Engineer: The target is a bacterial transposase: MPKPYSREFRDDVVRVAENREPGVPLRQIAADFGISETCLQNWMRRAAVEAGAKPGVTKAESDEARELRKRVRLLEQENEVLRRAAAYFI

The starting design is an 88-residue minibinder: SLSPEDRRIVERAEELIKKAFRVIADPESTIEDLKEAIKELVEIKVKAEEARLAGRHPALFRSLEGRINRLLIVLYAILERREAAAAQ

Co-folded model of the target and the binder:
Amino acid sequence: MPKPYSREFRDDVVRVAENREPGVPLRQIAADFGISETCLQNWMRRAAVEAGAKPGVTKAESDEARELRKRVRLLEQENEVLRRAAAYFI
Amino acid sequence: SLSPEDRRIVERAEELIKKAFRVIADPESTIEDLKEAIKELVEIKVKAEEARLAGRHPALFRSLEGRINRLLIVLYAILERREAAAAQ
Repeated sequence: MPKPYSREFRDDVVRVAENREPGVPLRQIAADFGISETCLQNWMRRAAVEAGAKPGVTKAESDEARELRKRVRLLEQENEVLRRAAAYFI
Repeated sequence: SLSPEDRRIVERAEELIKKAFRVIADPESTIEDLKEAIKELVEIKVKAEEARLAGRHPALFRSLEGRINRLLIVLYAILERREAAAAQ
């Protein structure tokens, strides 16, 4: 069986980890996806290094933009789950 | 100290989570396999939510719902990519 560690899978998992609800530890996210916490930390570190190679915004602007993106992603996630459920249940 | 009903919900969710990992990892998985995994996870998520809203073990079921939601995000992303590839 192929490993679940494709580039796309890693990117999806890192995105979930970065947008996790407050209070959810990284070890829970790693367990959710059947990987070690160390593996997840390594994936997130590589993603952060790649992001850090780009021009950044100030910390205050970054915090505001991050909070807005979190709100948008939460709404999109809820909508996507509900839309997909409706497609399967009429 | 879980009731038989609540134990069945937890056990079924664990089974479906393991099934979803196999579907994700298997290159022979079809779009239909992904859709079935999603449908089953949504169904058990509804049962977990009902238990939590009824006041039964709310921390447990909230945690379980979170696990299912995070997995569904990844499953939907995979499904979207495969459906896009099939439509070309």

How does it sit?

Analyst: All structures and binding effects here are computed estimates, untested by experiment. Binder helix 3 supplies most contacts: Arg67 and Arg70 form salt bridges with target Asp32, Arg81 pairs with target Asp12, and Leu71 and Val74 rest against target Phe33. Helix 1 meets target Phe9, Asp32 and Phe33, while helix 2 reaches target Ala85, Tyr88 and Phe89.

Engineer: Could Ala25→Met with Ile73→Asn boost the binder's affinity?

Analyst: Yes, it is predicted to. On helix 1, Met25 reaches target Tyr5 and Phe9, where alanine has no stable contact. On helix 3, Asn73 keeps target Val16 and trades Gln77 for a hydrogen bond to Arg15, though binder Val74 loses target Phe9. Either substitution could be responsible. This mutant becomes the working design.

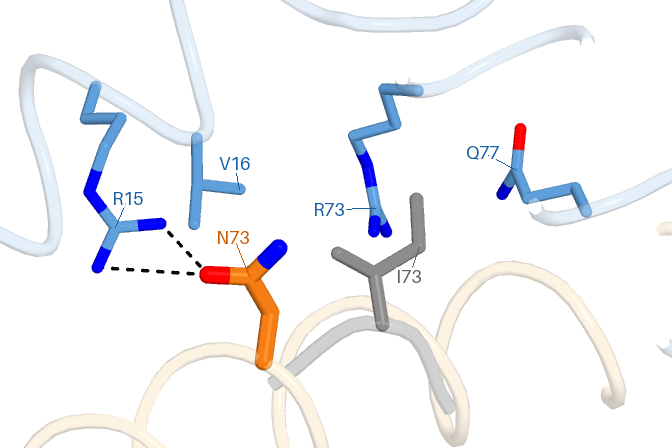
Ile73→Asn, with the old side chain gray, the new one orange, and target Arg15, Val16, Arg73 and Gln77 blue. Throughout, dashed lines are the polar contacts of just the one model drawn; the description keeps to bonds found in a majority of the models.

Engineer: Would Phe21→Met with Arg81→Lys make the binder better?

Analyst: Probably not; it looks far worse, with no reliable modeled placement. Phe21, on helix 1, normally lies against target Phe33, and Arg81 pairs with target Asp12. Lysine keeps the charge but has less reach, which may matter, though the two effects can't be separated.

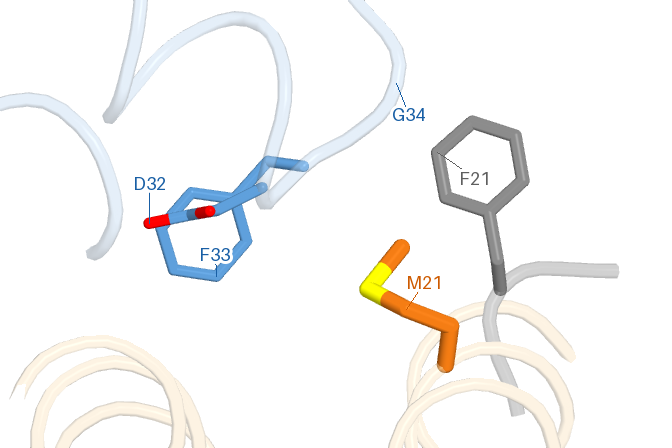
Phe21→Met beside target Asp32, Phe33 and Gly34.

Engineer: Relative to the working design, would Leu71→Arg with Arg81→Ser raise or lower binding?

Analyst: Lower it sharply, by prediction, and no dependable complex emerges. Plausibly, arginine is a poor substitute for leucine against target Phe33, and serine cannot replace the salt bridge to target Asp12.

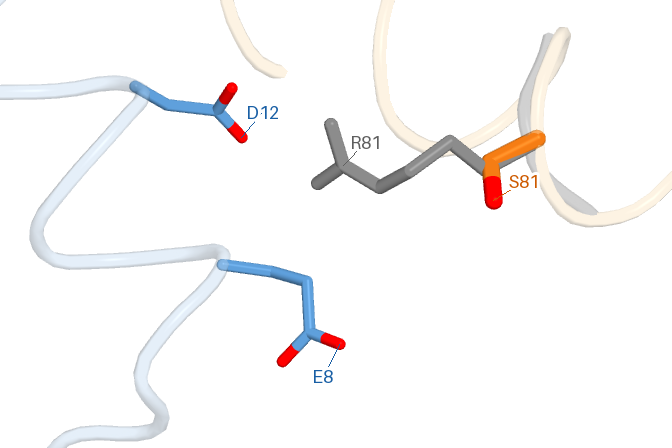
Arg81→Ser, overlaid on the earlier pose, near target Glu8 and Asp12.

Engineer: Could Arg70→Glu with Arg81→Ile strengthen binding?

Analyst: No, predicted binding falls steeply, and the binder's position becomes uncertain. Arg70 ordinarily lies across target Val16, Ile29 and Phe33 while pairing with Asp32. Glutamate would presumably repel that aspartate, and isoleucine offers target Asp12 no charge.

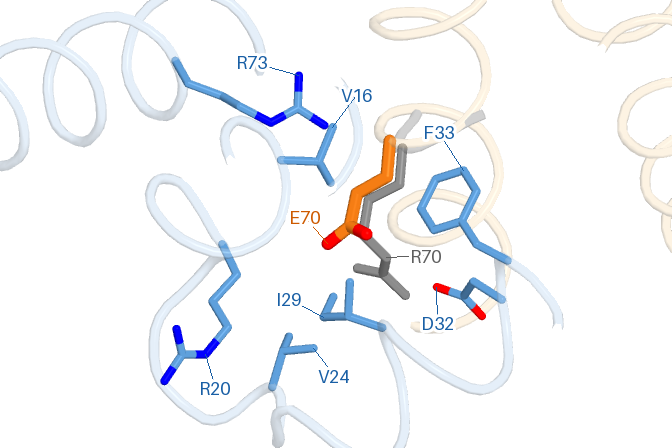
Arg70→Glu, overlaid on the earlier pose, near target Val16, Ile29, Asp32 and Phe33.

Engineer: Would Met25→His with Ile78→Arg improve the binder?

Analyst: Probably, yes, and the predicted gain is large. His25 keeps methionine's contacts with target Tyr5 and Phe9. On helix 3, Ile78 only grazes target Asp12, whereas Arg78 forms salt bridges with both Glu8 and Asp12. The binder shifts, its Arg81 and Arg82 also pairing with target Glu8. That charge matching may outweigh Leu71 leaving target Phe33 and Arg81 nearing the like-charged target Arg15, but neither substitution is tested alone. Both enter the working design.

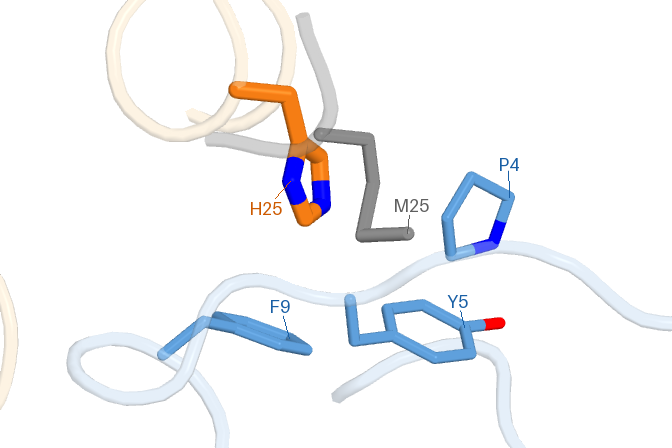
Met25→His beside target Pro4, Tyr5 and Phe9.

Engineer: Would Arg70→Pro with Tyr76→Gly be expected to raise or lower binding?

Analyst: Lower it greatly, with no credible predicted arrangement. Proline removes Arg70's salt bridge to target Asp32. Tyr76 has no stable contact in the working design, but proline and glycine could both destabilize helix 3.

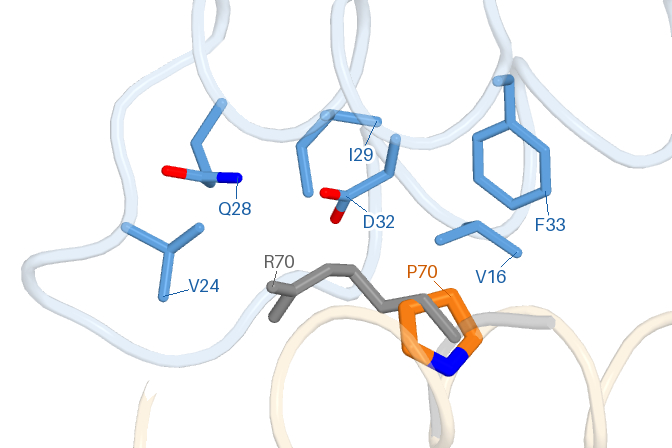
Arg70→Pro, overlaid on the earlier pose, near target Val16, Ile29, Asp32 and Phe33.

Engineer: Could Val42→Ala with Arg81→Lys boost affinity?

Analyst: No, computed binding is much weaker, and the docking is unresolved. Val42, on helix 2, merely brushes target Arg83, whereas Arg81 bridges target Glu8 and Asp12. Lysine may not span both acids as arginine's broad tip does, though the valine could matter too.

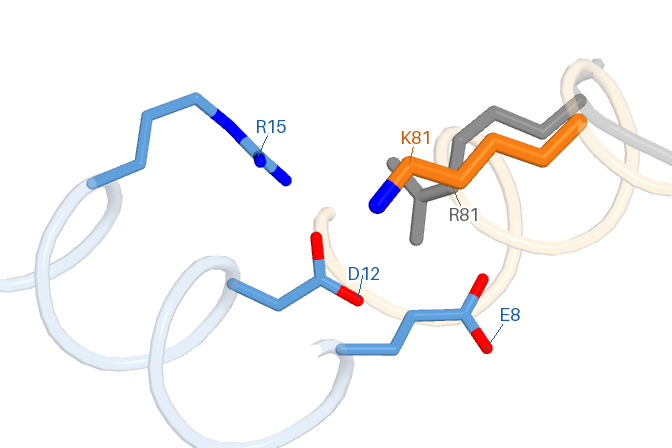
Arg81→Lys, overlaid on the earlier pose, near target Glu8, Asp12 and Arg15.

Engineer: Would Val46→Trp with Glu50→Trp make a better binder?

Analyst: Probably not; the prediction is far worse. Neither original helix 2 residue holds the target, and of the tryptophans only Trp46 skims it, at Phe89. The binder moves: its Leu71, Tyr76 and Glu80 gain target Phe33, Gln77 and Arg73 respectively, while Arg67 loses its packing against target Asp32. The added bulk may disturb the fit.

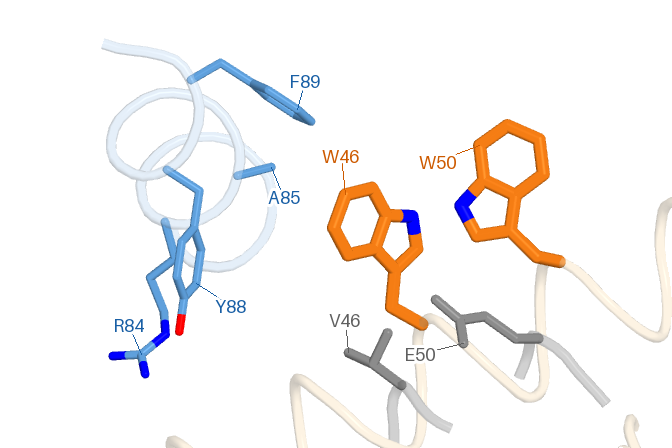
Val46→Trp and Glu50→Trp with target Arg84, Ala85, Tyr88 and Phe89.

Engineer: Would Tyr76→Phe alone raise or lower binding?

Analyst: Lower it, by a large predicted margin. Neither ring keeps a stable target contact, although the binder shifts and its Leu71 regains target Phe33. The contacts don't explain why losing a hydroxyl costs so much.

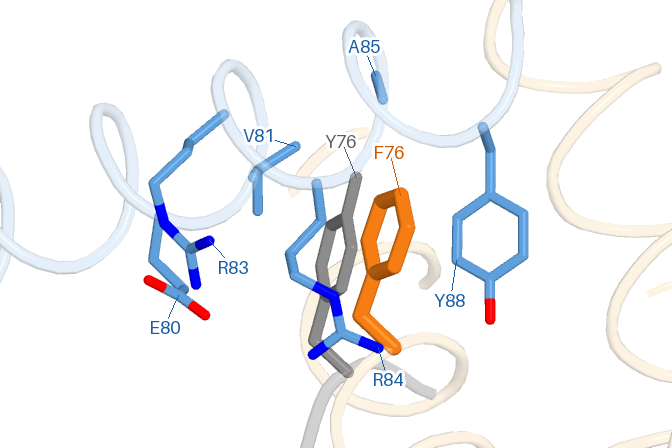
Tyr76→Phe with target Glu80, Val81 and Arg84.

Engineer: Could reverting with Asn73→Ile boost binding?

Analyst: No, a large drop is expected. Isoleucine touches target Gln77 but gives up Val16 and the hydrogen bond to Arg15. In the shifted complex, binder His25 and Leu71 gain contacts with target Phe33, apparently without compensating. This isolates Asn73's value and suggests that target Arg15 favors a polar partner.

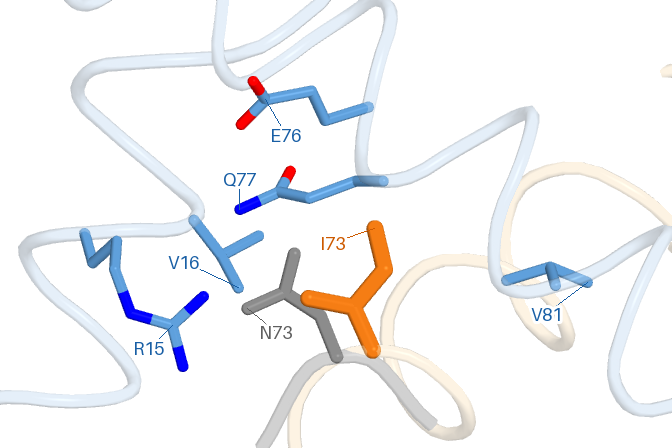
Asn73→Ile near target Arg15, Val16 and Gln77.

Engineer: Would Lys45→Gln with Glu49→Asp make the binder better?

Analyst: Probably not; it is modeled as much worse. These helix 2 positions make no lasting target contact before or after. Binder Phe21 gains target Gly34 and Leu71 gains target Phe33, leaving the decline unexplained.

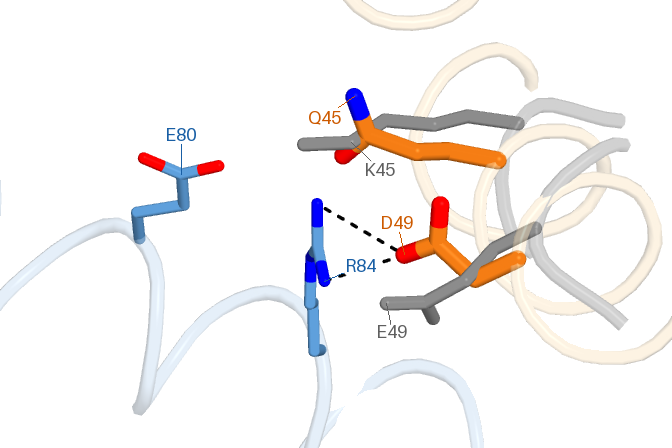
Lys45→Gln and Glu49→Asp with target Glu80 and Arg84.

Engineer: Against the working design, would Glu50→Met with Tyr76→Phe raise or lower binding?

Analyst: Lower it substantially, the prediction says. Position 50 still has no target partner. The binder shifts, with Phe76 now meeting target Val81 and Arg84, and Leu71 meeting target Phe33. Extra contacts need not help, and Tyr76→Phe also fares badly alone.

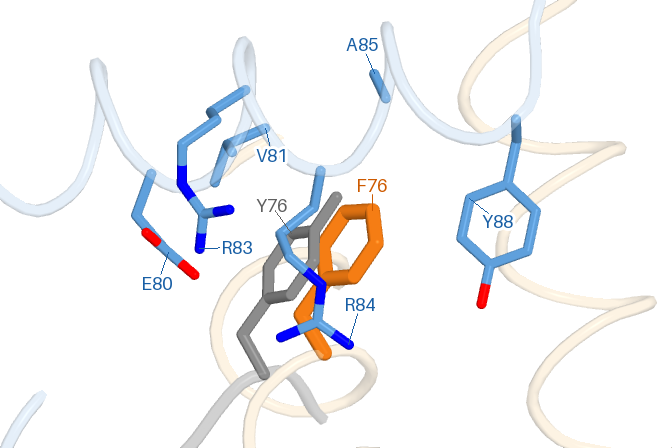
Tyr76→Phe with target Val81, Arg84 and Tyr88.

Engineer: Could Arg70→Lys with Arg81→Ser increase affinity?

Analyst: No, predicted affinity drops heavily, with no trustworthy binding geometry. Serine cannot reproduce Arg81's salt bridges to target Glu8 and Asp12, and lysine may fit less well than Arg70 around target Asp32.

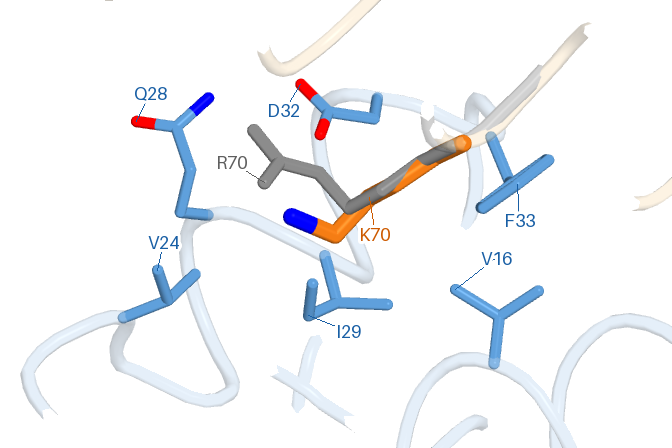
Arg70→Lys, overlaid on the earlier pose, near target Val16, Ile29, Asp32 and Phe33.

Engineer: Would Lys45→Tyr with Glu49→Met improve things?

Analyst: Probably not; it looks far worse, and the modeled binder finds no clear seat. Neither original residue holds the target. Oppositely charged and a turn apart, they might stabilize helix 2, but that is conjecture.

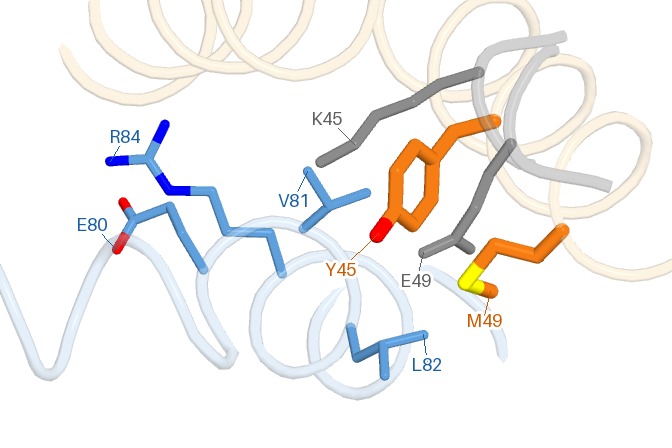
Lys45→Tyr and Glu49→Met with target Glu80, Val81, Leu82 and Arg84.

Engineer: Would Phe21→Gln be expected to raise or lower binding?

Analyst: Raise it, according to the prediction. Phenylalanine simply leans on target Phe33. Glutamine keeps that contact, adds target Asp32, and hydrogen-bonds to the backbone of Ala31 and Asp32. As the binder shifts, His25 bonds to target Phe33's backbone and touches Gly34, and binder Leu71 returns to target Phe33. The amide probably satisfies backbone groups that a nonpolar side chain cannot. Gln21 joins the working design.

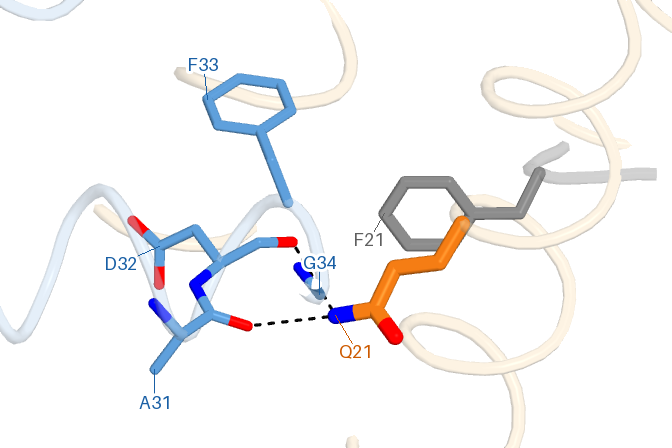
Phe21→Gln beside target Ala31, Asp32, Phe33 and Gly34.

Engineer: Could Lys39→Phe with Arg70→Lys boost binding?

Analyst: No, it is expected to weaken binding greatly. On helix 2, Phe39 only grazes target Arg84, where lysine has no stable contact. Lys70 retains arginine's partners, salt bridge included, but the binder shifts and Gln21 loses its packing against target Asp32. Such modest changes hardly explain the loss.

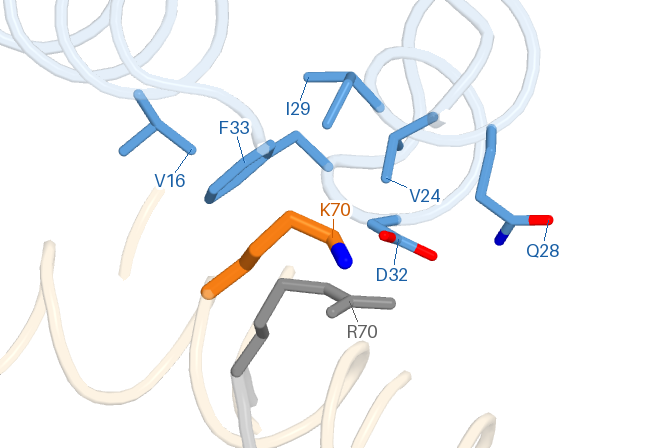
Arg70→Lys near target Val16, Ile29, Asp32 and Phe33.

Engineer: Would Glu83→Ser make the binder better?

Analyst: Probably not; predicted binding looks about unchanged. Neither side chain at this helix 3 position engages the target, and the working design keeps Glu83.

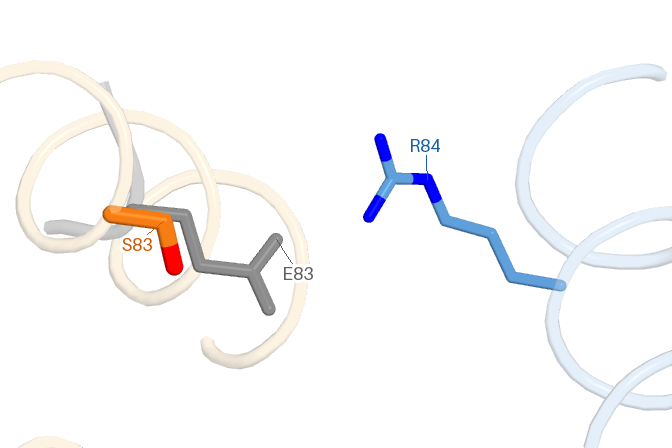
Glu83→Ser with target Arg84.

Engineer: Which design comes out best overall?

Analyst: The one carrying Phe21→Gln, Ala25→His, Ile73→Asn and Ile78→Arg. Its interface is confidently modeled, and it is predicted to bind far better than the start.

Its sequence is: SLSPEDRRIVERAEELIKKAQRVIHDPESTIEDLKEAIKELVEIKVKAEEARLAGRHPALFRSLEGRINRLLNVLYARLERREAAAAQ

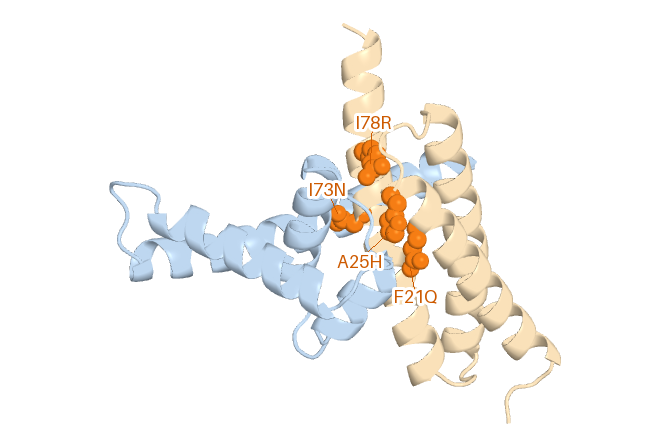
The final complex, with the target pale blue, the binder pale orange, and side chains differing from the start as orange spheres.

Engineer: What does this target want from a binder?

Analyst: The predictions favor an arginine-rich helix 3, with Arg78, Arg81 and Arg82 at the target's acidic Glu8 and Asp12 patch, and Arg67 and Arg70 at target Asp32. Between them, they favor nonpolar Leu71 and Val74 against target Phe33, and a hydrogen-bonding Asn73 for target Arg15. On helix 1, Ile24 and His25 cover target Phe9, while polar Gln21 and His25 bond to the target backbone from Ala31 to Phe33.

They argue against replacing binder Arg70 or Arg81, even with lysine, although those changes always come paired with another. They also disfavor helix breakers in helix 3, paired tryptophans on helix 2, and altering binder Tyr76 or the Lys45 and Glu49 pair. A residue without a stable target contact is not necessarily free to change.